# Reading an antibody interface on a Pseudomonas DUF4325 protein

An arginine stands out from the target's last helix, just ahead of an alanine-rich tail, and forms a salt bridge with the starting antibody. The target is a DUF4325 domain-containing protein from Pseudomonas, and the binder is an antibody Fv.

Target sequence: MEAYTFRHTDLASRTLASRERSSLYKLLSDQDQVVIDLGDVASISESFADELFGVLVLEQGFDFVVNHVKIVNAADDVLRSIAIAMKRRRALAAA

Starting design: VH: QVQLQQSGPRLVRPSQTLSLTCAISGDSISTTDSIWSWIRQSPSRGLEWLGRTYYFSEWQNDYAVSVKSRITVNPDTSRNQFTLQLNSVTPEDTALYYCARVSFLDDSGDLPMNWYWGQGTLVTVSS VL: QSALTQPASVSGSPGQSITISCTGTSSDIGRNDSVNWYQQHPDKAPKVLLYEVSKRPSGVSSRFSGSKSGNTASLTISGLQAEDQADYHCSSRAGSNTRVFGGGTKLTVL

Predicted structure:
Amino acid sequence: MEAYTFRHTDLASRTLASRERSSLYKLLSDQDQVVIDLGDVASISESFADELFGVLVLEQGFDFVVNHVKIVNAADDVLRSIAIAMKRRRALAAA
Amino acid sequence: QVQLQQSGPRLVRPSQTLSLTCAISGDSISTTDSIWSWIRQSPSRGLEWLGRTYYFSEWQNDYAVSVKSRITVNPDTSRNQFTLQLNSVTPEDTALYYCARVSFLDDSGDLPMNWYWGQGTLVTVSS
Amino acid sequence: QSALTQPASVSGSPGQSITISCTGTSSDIGRNDSVNWYQQHPDKAPKVLLYEVSKRPSGVSSRFSGSKSGNTASLTISGLQAEDQADYHCSSRAGSNTRVFGGGTKLTVL
Repeated sequence: MEAYTFRHTDLASRTLASRERSSLYKLLSDQDQVVIDLGDVASISESFADELFGVLVLEQGFDFVVNHVKIVNAADDVLRSIAIAMKRRRALAAA
Repeated sequence: QVQLQQSGPRLVRPSQTLSLTCAISGDSISTTDSIWSWIRQSPSRGLEWLGRTYYFSEWQNDYAVSVKSRITVNPDTSRNQFTLQLNSVTPEDTALYYCARVSFLDDSGDLPMNWYWGQGTLVTVSS
Repeated sequence: QSALTQPASVSGSPGQSITISCTGTSSDIGRNDSVNWYQQHPDKAPKVLLYEVSKRPSGVSSRFSGSKSGNTASLTISGLQAEDQADYHCSSRAGSNTRVFGGGTKLTVL
């Protein structure tokens, strides 16, 4: 299973995030898990984290994303931004 | 401790606008870890989710399809409250209206989500 | 008609376990894990017992448990007690950003 990478060091565009989400859906339709390598990512905006990871949680559910989308090599602040986006949409889905 | 205190009229005439207020004490409506909702209950329809407001980078709203053309939910940060406006009411809008808060973010790990409810406001729509 | 189907009533004796079903479609319950359960005593606001199918808010007894299979979610109350006599509602996320409720189930403790 080859790791998925973004071709950007700074992730800020909702448009890019939406396109990357569509690519992840395509991979998930073909395989049980996706590994995302964020080793080259220096920063992620709140809006990108929400549009990609937050919307994934909203559409697929928190447990599905945690079990099928694995993140490796990410900086602590990038991971925190992703976790916040996921928690917000998880809460929204339950509200 | 967080409390939600509801206020508003108990009788509204058909075609008028129903307006209800939910005042928050014990925390700020501006917190980013909460979702503020309106839910109503009637004998004929049971519980019915109406809509919500929340601050994720900016204030956002979601509304039930059945009322989307008539509903507005607004935060009022200066008064620490949020409101429900339902336009063009009919007797079918007669119900017990609740406001609610869902809190969810916590830096200390996987603490469960918590719900807070207002006391309820019975609104009758009748001529 | 309610978006989610619940039995109108169920009954049980103290100490028994009972299960209340909540059936929707592949577009709501079957699509996601955003099922909530509510307990409502007469003249009181609903209280959330479970969210995300099986998770409990603070202060909710572990006698309340939840599960989901296909388009049907279930609330199980073990060790039934007199104070469990109440109405029980389910809800699920519907579409992207809305929520729908079941019709409610009256639980009688005999």

Every structure and outcome here comes from computed predictions of the interface, with no measurement of affinity. Residues are numbered sequentially along each chain, not by an antibody scheme. Each trial alters the best design so far, the incumbent, and is compared with it.

## The target's tail and its surroundings

Trial 1. Heavy-chain W115, in CDR-H3, rests against target A94. What does W115→L do?

Result: Predicted binding is reduced. No reliable pose emerges, so the new contacts are unknown. Leucine may be too small to replace the broad ring beside the tail.

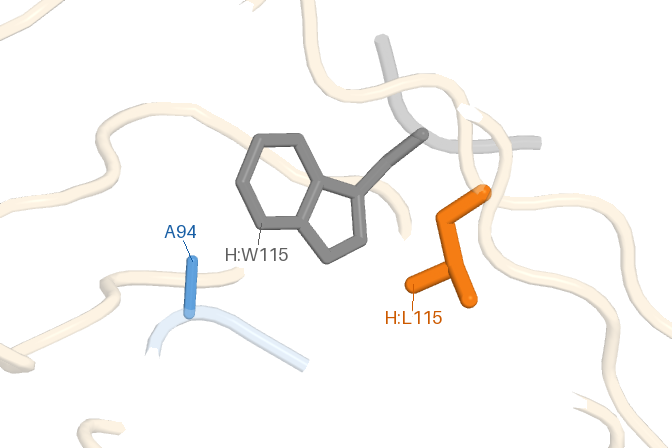
Heavy-chain W115→L beside target A94, with the old side chain gray, the new one orange and the target blue. Dashes in these pictures mark polar contacts in a single prediction; the text goes by what most predictions agree on, which may be fewer bonds.

Trial 2. Heavy-chain I35 touches target A91, L92 and A95. Light-chain R99 hydrogen-bonds to the backbone of target A93 and A94 and lies against A94 and A95. How does heavy-chain I35→V + light-chain R99→S fare?

Result: This is expected to be a far weaker binder, and it cannot be placed with confidence. Shortening both side chains probably removes support for the tail, though their effects cannot be separated.

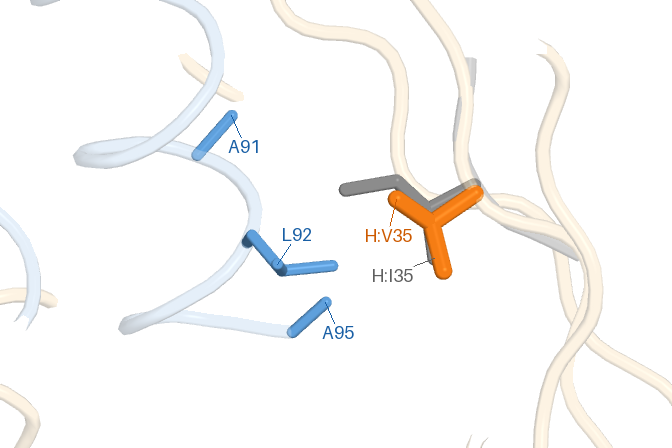
Heavy-chain I35→V, laid onto the earlier pose, with target A91, L92 and A95.

Trial 3. Light-chain R93 touches target L58 and A93 and hydrogen-bonds to the L58 backbone, while heavy-chain W115 meets target A94. What follows from heavy-chain W115→Y + light-chain R93→Y?

Result: Predicted binding is essentially unchanged, and the incumbent stays. Heavy-chain Y115 only grazes target A94. Light-chain Y93 touches target L58 and hydrogen-bonds to E59, and light-chain R31 and N32 gain polar contacts in the same patch. Gains there may offset a loss at the tail.

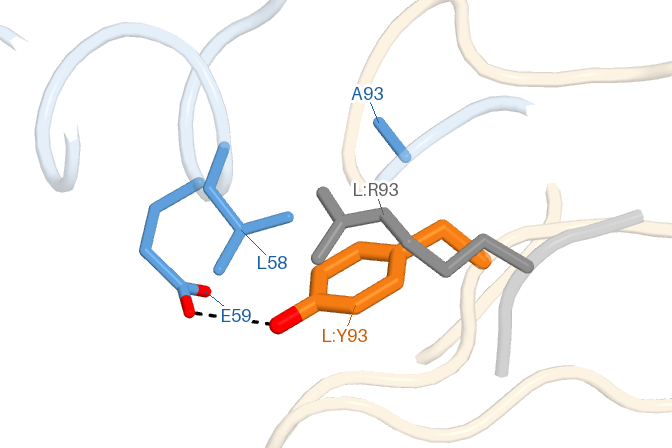
Light-chain R93→Y with target L58, E59 and A93.

Trial 4. What if light-chain R93→A, alone, cuts back the side chain that reaches target L58 and A93?

Result: The modelled interface improves, and this design becomes the incumbent. The alanine only brushes target A93, but heavy-chain L111 now meets target R90 and A91. The arginine's hydrogen bond appears dispensable, and removing its bulk may let neighbouring loops settle.

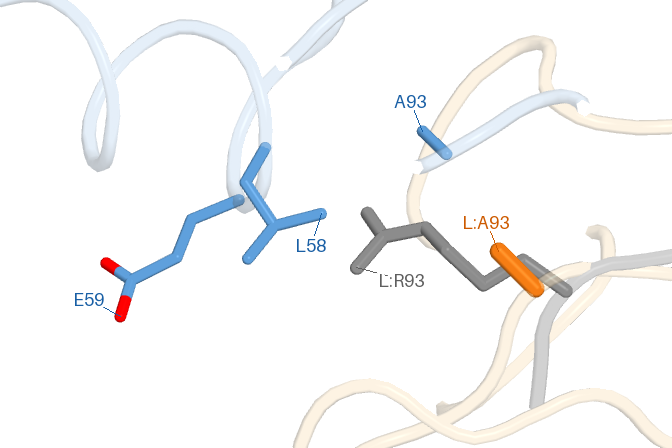
Light-chain R93→A with target L58, E59 and A93.

Trial 5. Heavy-chain I35 sits against target A91, L92 and A95, while heavy-chain D110 scarcely reaches target R90. What comes of I35→Y + D110→G?

Result: The pair is predicted to bind far worse and yields no dependable pose. Tyrosine could crowd the tail, or glycine could loosen CDR-H3, but this trial cannot distinguish the two.

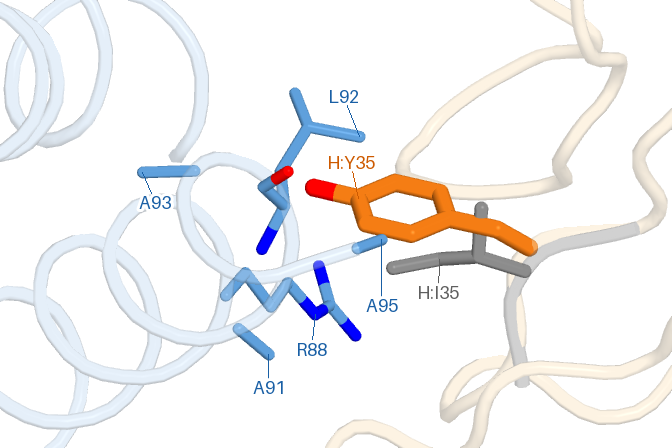
Heavy-chain I35→Y, laid onto the earlier pose, with target R88, A91, L92, A93 and A95.

## The flanks: CDR-L1 and CDR-H2

Trial 6. Light-chain R31 grazes target E59, light-chain N32 has no stable partner on the target, and light-chain S34 touches target A93. What happens with R31→S + N32→G + S34→F?

Result: Predicted binding is improved, and all three changes are carried forward. The pose shifts, and light-chain F34 spreads across target V57, L58, G61, R90 and A93. Light-chain G32 makes a backbone-to-backbone hydrogen bond with target E59, while light-chain S31 hardly engages. Heavy-chain L111 gives up its recent contacts.

The ring plausibly bridges two target helices, and glycine may let the loop approach more closely. No single change can take the credit.

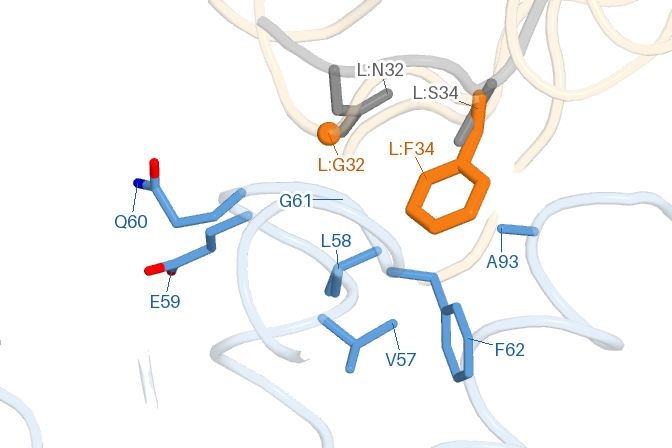
Light-chain S34→F + N32→G with target V57, L58, E59, Q60, G61, F62 and A93.

Trial 7. Heavy-chain F56 lies on target R88 and L92, and light-chain S31 skims target L58 and E59. How does heavy-chain F56→L + light-chain S31→L compare?

Result: It is expected to be a stronger binder and takes over as the incumbent. Heavy-chain L56 fits against target E46, D50 and R88, and light-chain L31 against target E59. Heavy-chain Y54 gains contact with target R88, while heavy-chain S57 and S37 add hydrogen bonds to target E46 and the A95 backbone, respectively. Either leucine may offer a better shape, since even charged target residues have carbon stems to pack against.

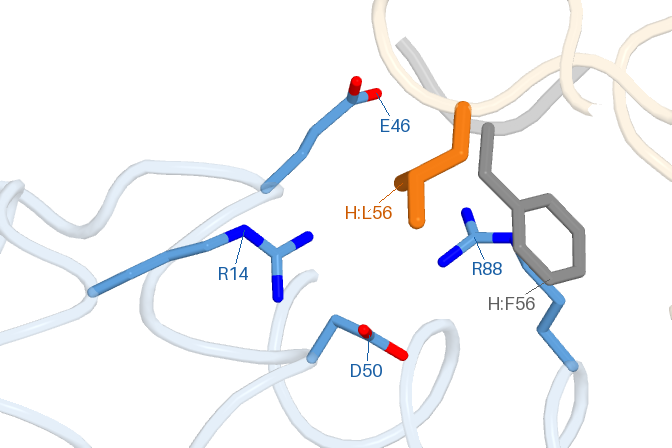
Heavy-chain F56→L, with the old binder laid onto the new pose, beside target R14, E46, D50 and R88.

Trial 8. Light-chain D33 makes only glancing contact with target G61. What is the effect of D33→A?

Result: The modelled interface deteriorates sharply. The alanine has no lasting target contact, and heavy-chain S37, V102 and W115 lose contacts with the tail. The aspartate's own contact does not explain so large a drop; it may help hold CDR-L1 in shape.

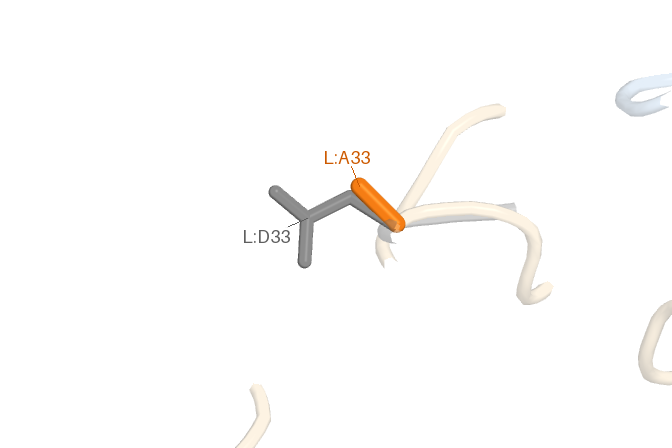
Light-chain D33→A, with the old binder laid onto the new pose and no target residue near enough to draw.

## Along the target's C-terminal helix

Trial 9. Heavy-chain Y55 brushes target R88, and heavy-chain V102 meets target A91 and A95. Where does Y55→R + V102→P lead?

Result: Together the changes are expected to hurt. The arginine finds no steady partner, and the proline keeps only target A95. Heavy-chain S37 and W49 lose their hydrogen bonds to that residue's backbone. Proline may distort the base of CDR-H3, and added positive charge near target R88 may also be unfavorable.

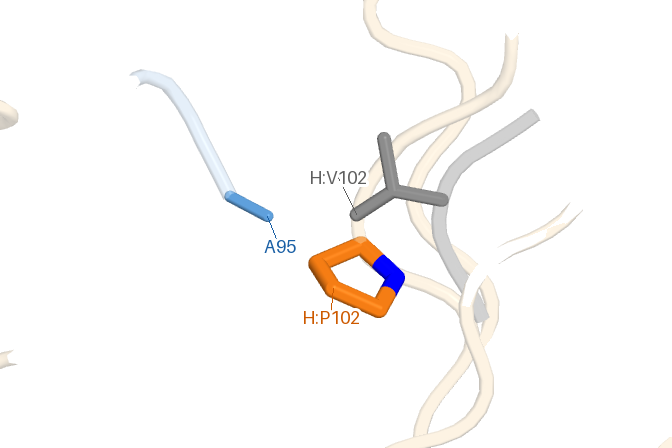
Heavy-chain V102→P, with the old binder laid onto the new pose, beside target A95.

Trial 10. Heavy-chain P112 and light-chain E52 both lean on target R90. The glutamate forms a salt bridge with it but also lies near the like-charged target D63. What does heavy-chain P112→R + light-chain E52→R do?

Result: Predicted binding is greatly reduced. The pose moves, and heavy-chain R112 holds no stable contact. Light-chain R52 touches target A94 but puts positive charge beside target R90. Trading attraction for repulsion is a likely cause, although losing the proline may contribute.

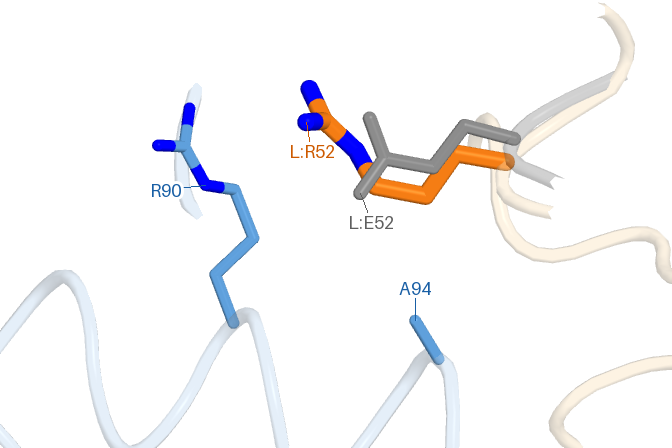
Light-chain E52→R, with the old binder laid onto the new pose, beside target R90 and A94.

Trial 11. Heavy-chain L56 contacts target E46, D50 and R88, while light-chain N36 just reaches target A94. What would you expect from heavy-chain L56→H + light-chain N36→R?

Result: The design is predicted to bind much worse. The histidine hydrogen-bonds to target E46 and R88, and the arginine to the target A94 backbone. However, heavy-chain S57 loses its bonds to target E46, and heavy-chain Y54 leaves target R88. The new bonds may not repay those losses and the cost of stripping water from polar groups.

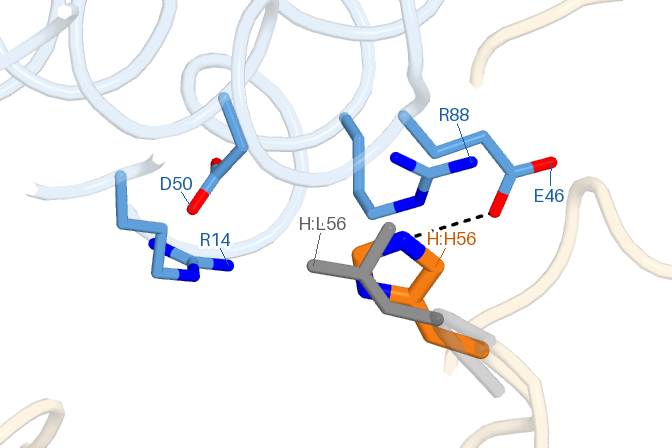
Heavy-chain L56→H with target R14, E46, D50 and R88.

Trial 12. Heavy-chain I35, R52 and Y54 surround target L92, with the arginine bonded to its backbone. The isoleucine also touches target A91 and A95, and the tyrosine target R88. How does I35→M + R52→Y + Y54→V turn out?

Result: A far weaker binder is expected. The methionine keeps the isoleucine's partners. Heavy-chain Y52 still touches target L92 but bonds to target R88 instead, and heavy-chain V54 falls out of steady contact. This suggests, without proving, that the damage lies in CDR-H2.

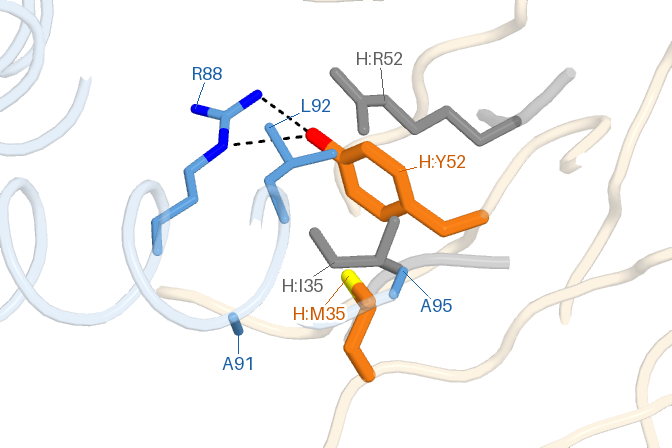
Heavy-chain I35→M + R52→Y with target R88, A91, L92 and A95.

## Packing on either side of the helix

Trial 13. Light-chain F34 covers target V57, L58, G61, R90 and A93. What happens with F34→R?

Result: Predicted binding stays about level, so the incumbent remains. The arginine retains only target A93. Some heavy-chain contacts with the tail disappear, while light-chain N36 bonds to the target A94 backbone. The contacts do not explain why this is tolerated.

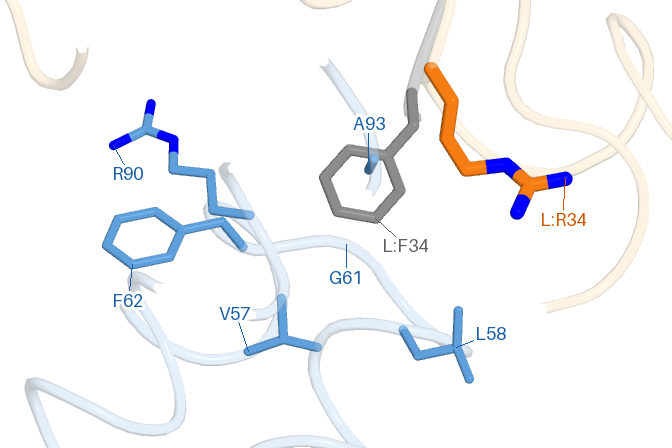
Light-chain F34→R with target V57, L58, G61, F62, R90 and A93.

Trial 14. Heavy-chain L56 meets target E46, D50 and R88, and heavy-chain F104 lies along target K87, R88 and A91. What if they swap side chains, as L56→F + F104→L?

Result: The modelled interface deteriorates. Heavy-chain F56 returns to target R88 and L92, and heavy-chain L104 reaches only target K87. Contacts that heavy-chain S37, Y54 and S57 gained in trial 7 are lost. This fits a preference for leucine at 56 and a ring at 104, though neither is tested alone.

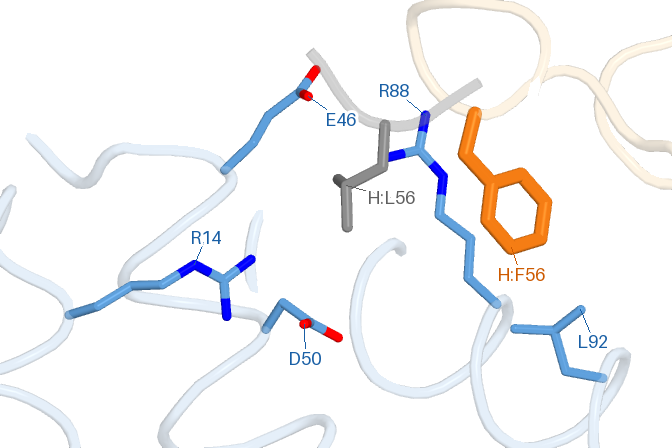
Heavy-chain L56→F with target R14, E46, D50, R88 and L92.

Trial 15. The ring of light-chain F34 spans from target V57, L58 and G61 to R90 and A93. How does F34→L fare?

Result: This change is expected to hurt badly. Leucine touches only target A93, and heavy-chain S37 and W49 lose their bonds to target A95. Hydrophobicity alone seems insufficient. Lost packing cannot be the whole explanation, because arginine gives up the same partners without a clear penalty.

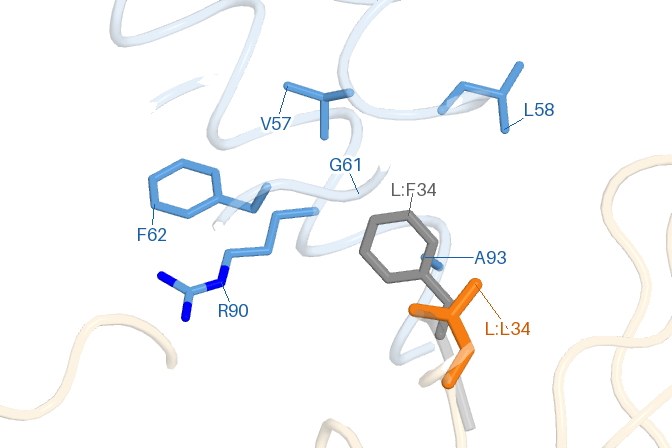
Light-chain F34→L with target V57, L58, G61, F62, R90 and A93.

Trial 16. Light-chain F34→Y adds a hydroxyl to the ring lying on that same target patch. What does it do?

Result: The variant is predicted to bind worse. Tyrosine hydrogen-bonds to the target V57 backbone and keeps G61 and A93, but no longer packs against L58 or R90. Satisfying the hydroxyl may pull the ring out of its best position.

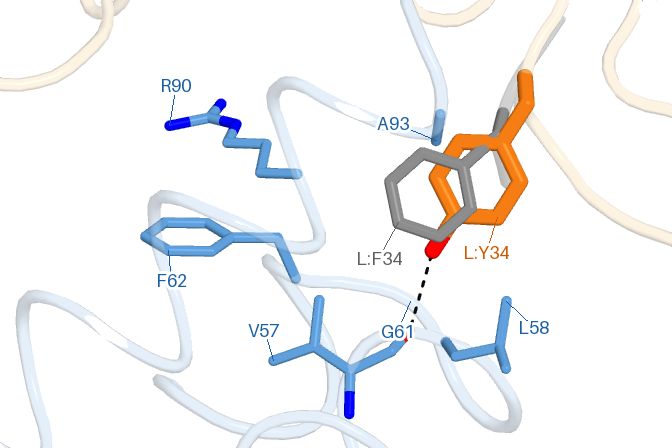
Light-chain F34→Y with target V57, L58, G61, F62, R90 and A93.

Trial 17. Heavy-chain L105 rests on target I84. What follows from L105→F?

Result: Predicted binding falls steeply. The phenylalanine makes no stable target contact, and heavy-chain Y54, L56 and S57 lose interactions with target R88, D50 and E46, respectively. The larger ring probably cannot occupy the leucine's place and disturbs the fit nearby.

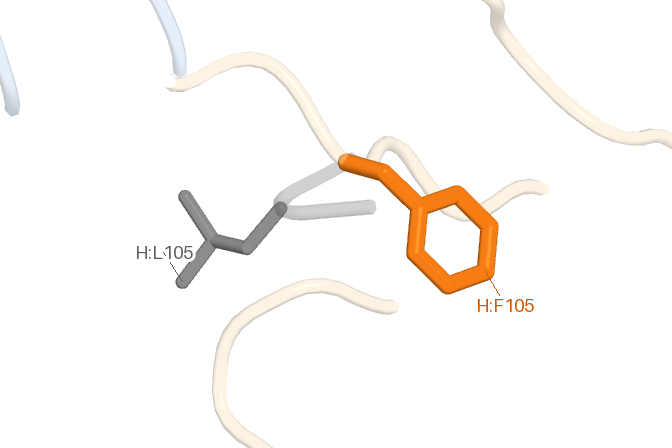
Heavy-chain L105→F, with the old binder laid onto the new pose and no target residue near enough to draw.

## The whole interface

The best design comes from trial 7. Relative to the start, it carries heavy-chain F56→L and light-chain R31→L + N32→G + S34→F + R93→A. It is predicted to bind far better than the starting antibody, and its interface is modelled with confidence.

Final design: VH: QVQLQQSGPRLVRPSQTLSLTCAISGDSISTTDSIWSWIRQSPSRGLEWLGRTYYLSEWQNDYAVSVKSRITVNPDTSRNQFTLQLNSVTPEDTALYYCARVSFLDDSGDLPMNWYWGQGTLVTVSS VL: QSALTQPASVSGSPGQSITISCTGTSSDIGLGDFVNWYQQHPDKAPKVLLYEVSKRPSGVSSRFSGSKSGNTASLTISGLQAEDQADYHCSSAAGSNTRVFGGGTKLTVL

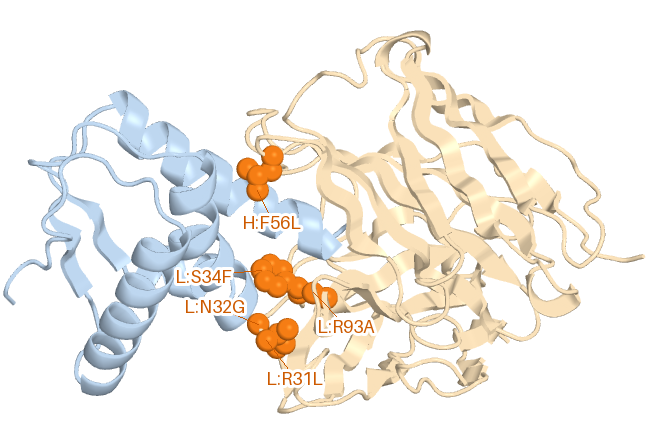
The final complex, with the target pale blue, the binder pale orange and side chains that differ from the start as orange spheres.

The predictions favor a binder that encloses the target's tail, A91 to A95. Alanines offer little side-chain surface, so close packing is paired with hydrogen bonds to the target backbone. Heavy-chain I35, V102, M113 and W115 supply nonpolar packing, while heavy-chain S37, W49 and R52 and light-chain R99 supply the bonds.

Along the helix, the favored design has rings at heavy-chain 54 and 104, leucines at heavy-chain 56 and 105, and heavy-chain S57 bonded to target E46. On the light chain, it has an acid at 52 facing target R90, a small residue at 93, and leucine, glycine and aspartate at 31 to 33. Phenylalanine suits light-chain 34, although arginine does about as well. Single changes support the preferences at heavy-chain 105 and 115 and light-chain 33, 34 and 93; the rest are inferred from combined changes or modelled contacts.

The predictions argue against adding positive charge beside target R90, reshaping the side chains that cradle the tail, and trading a snug fit for new hydrogen bonds. They also favor caution with residues such as light-chain D33, which can matter greatly while hardly meeting the target.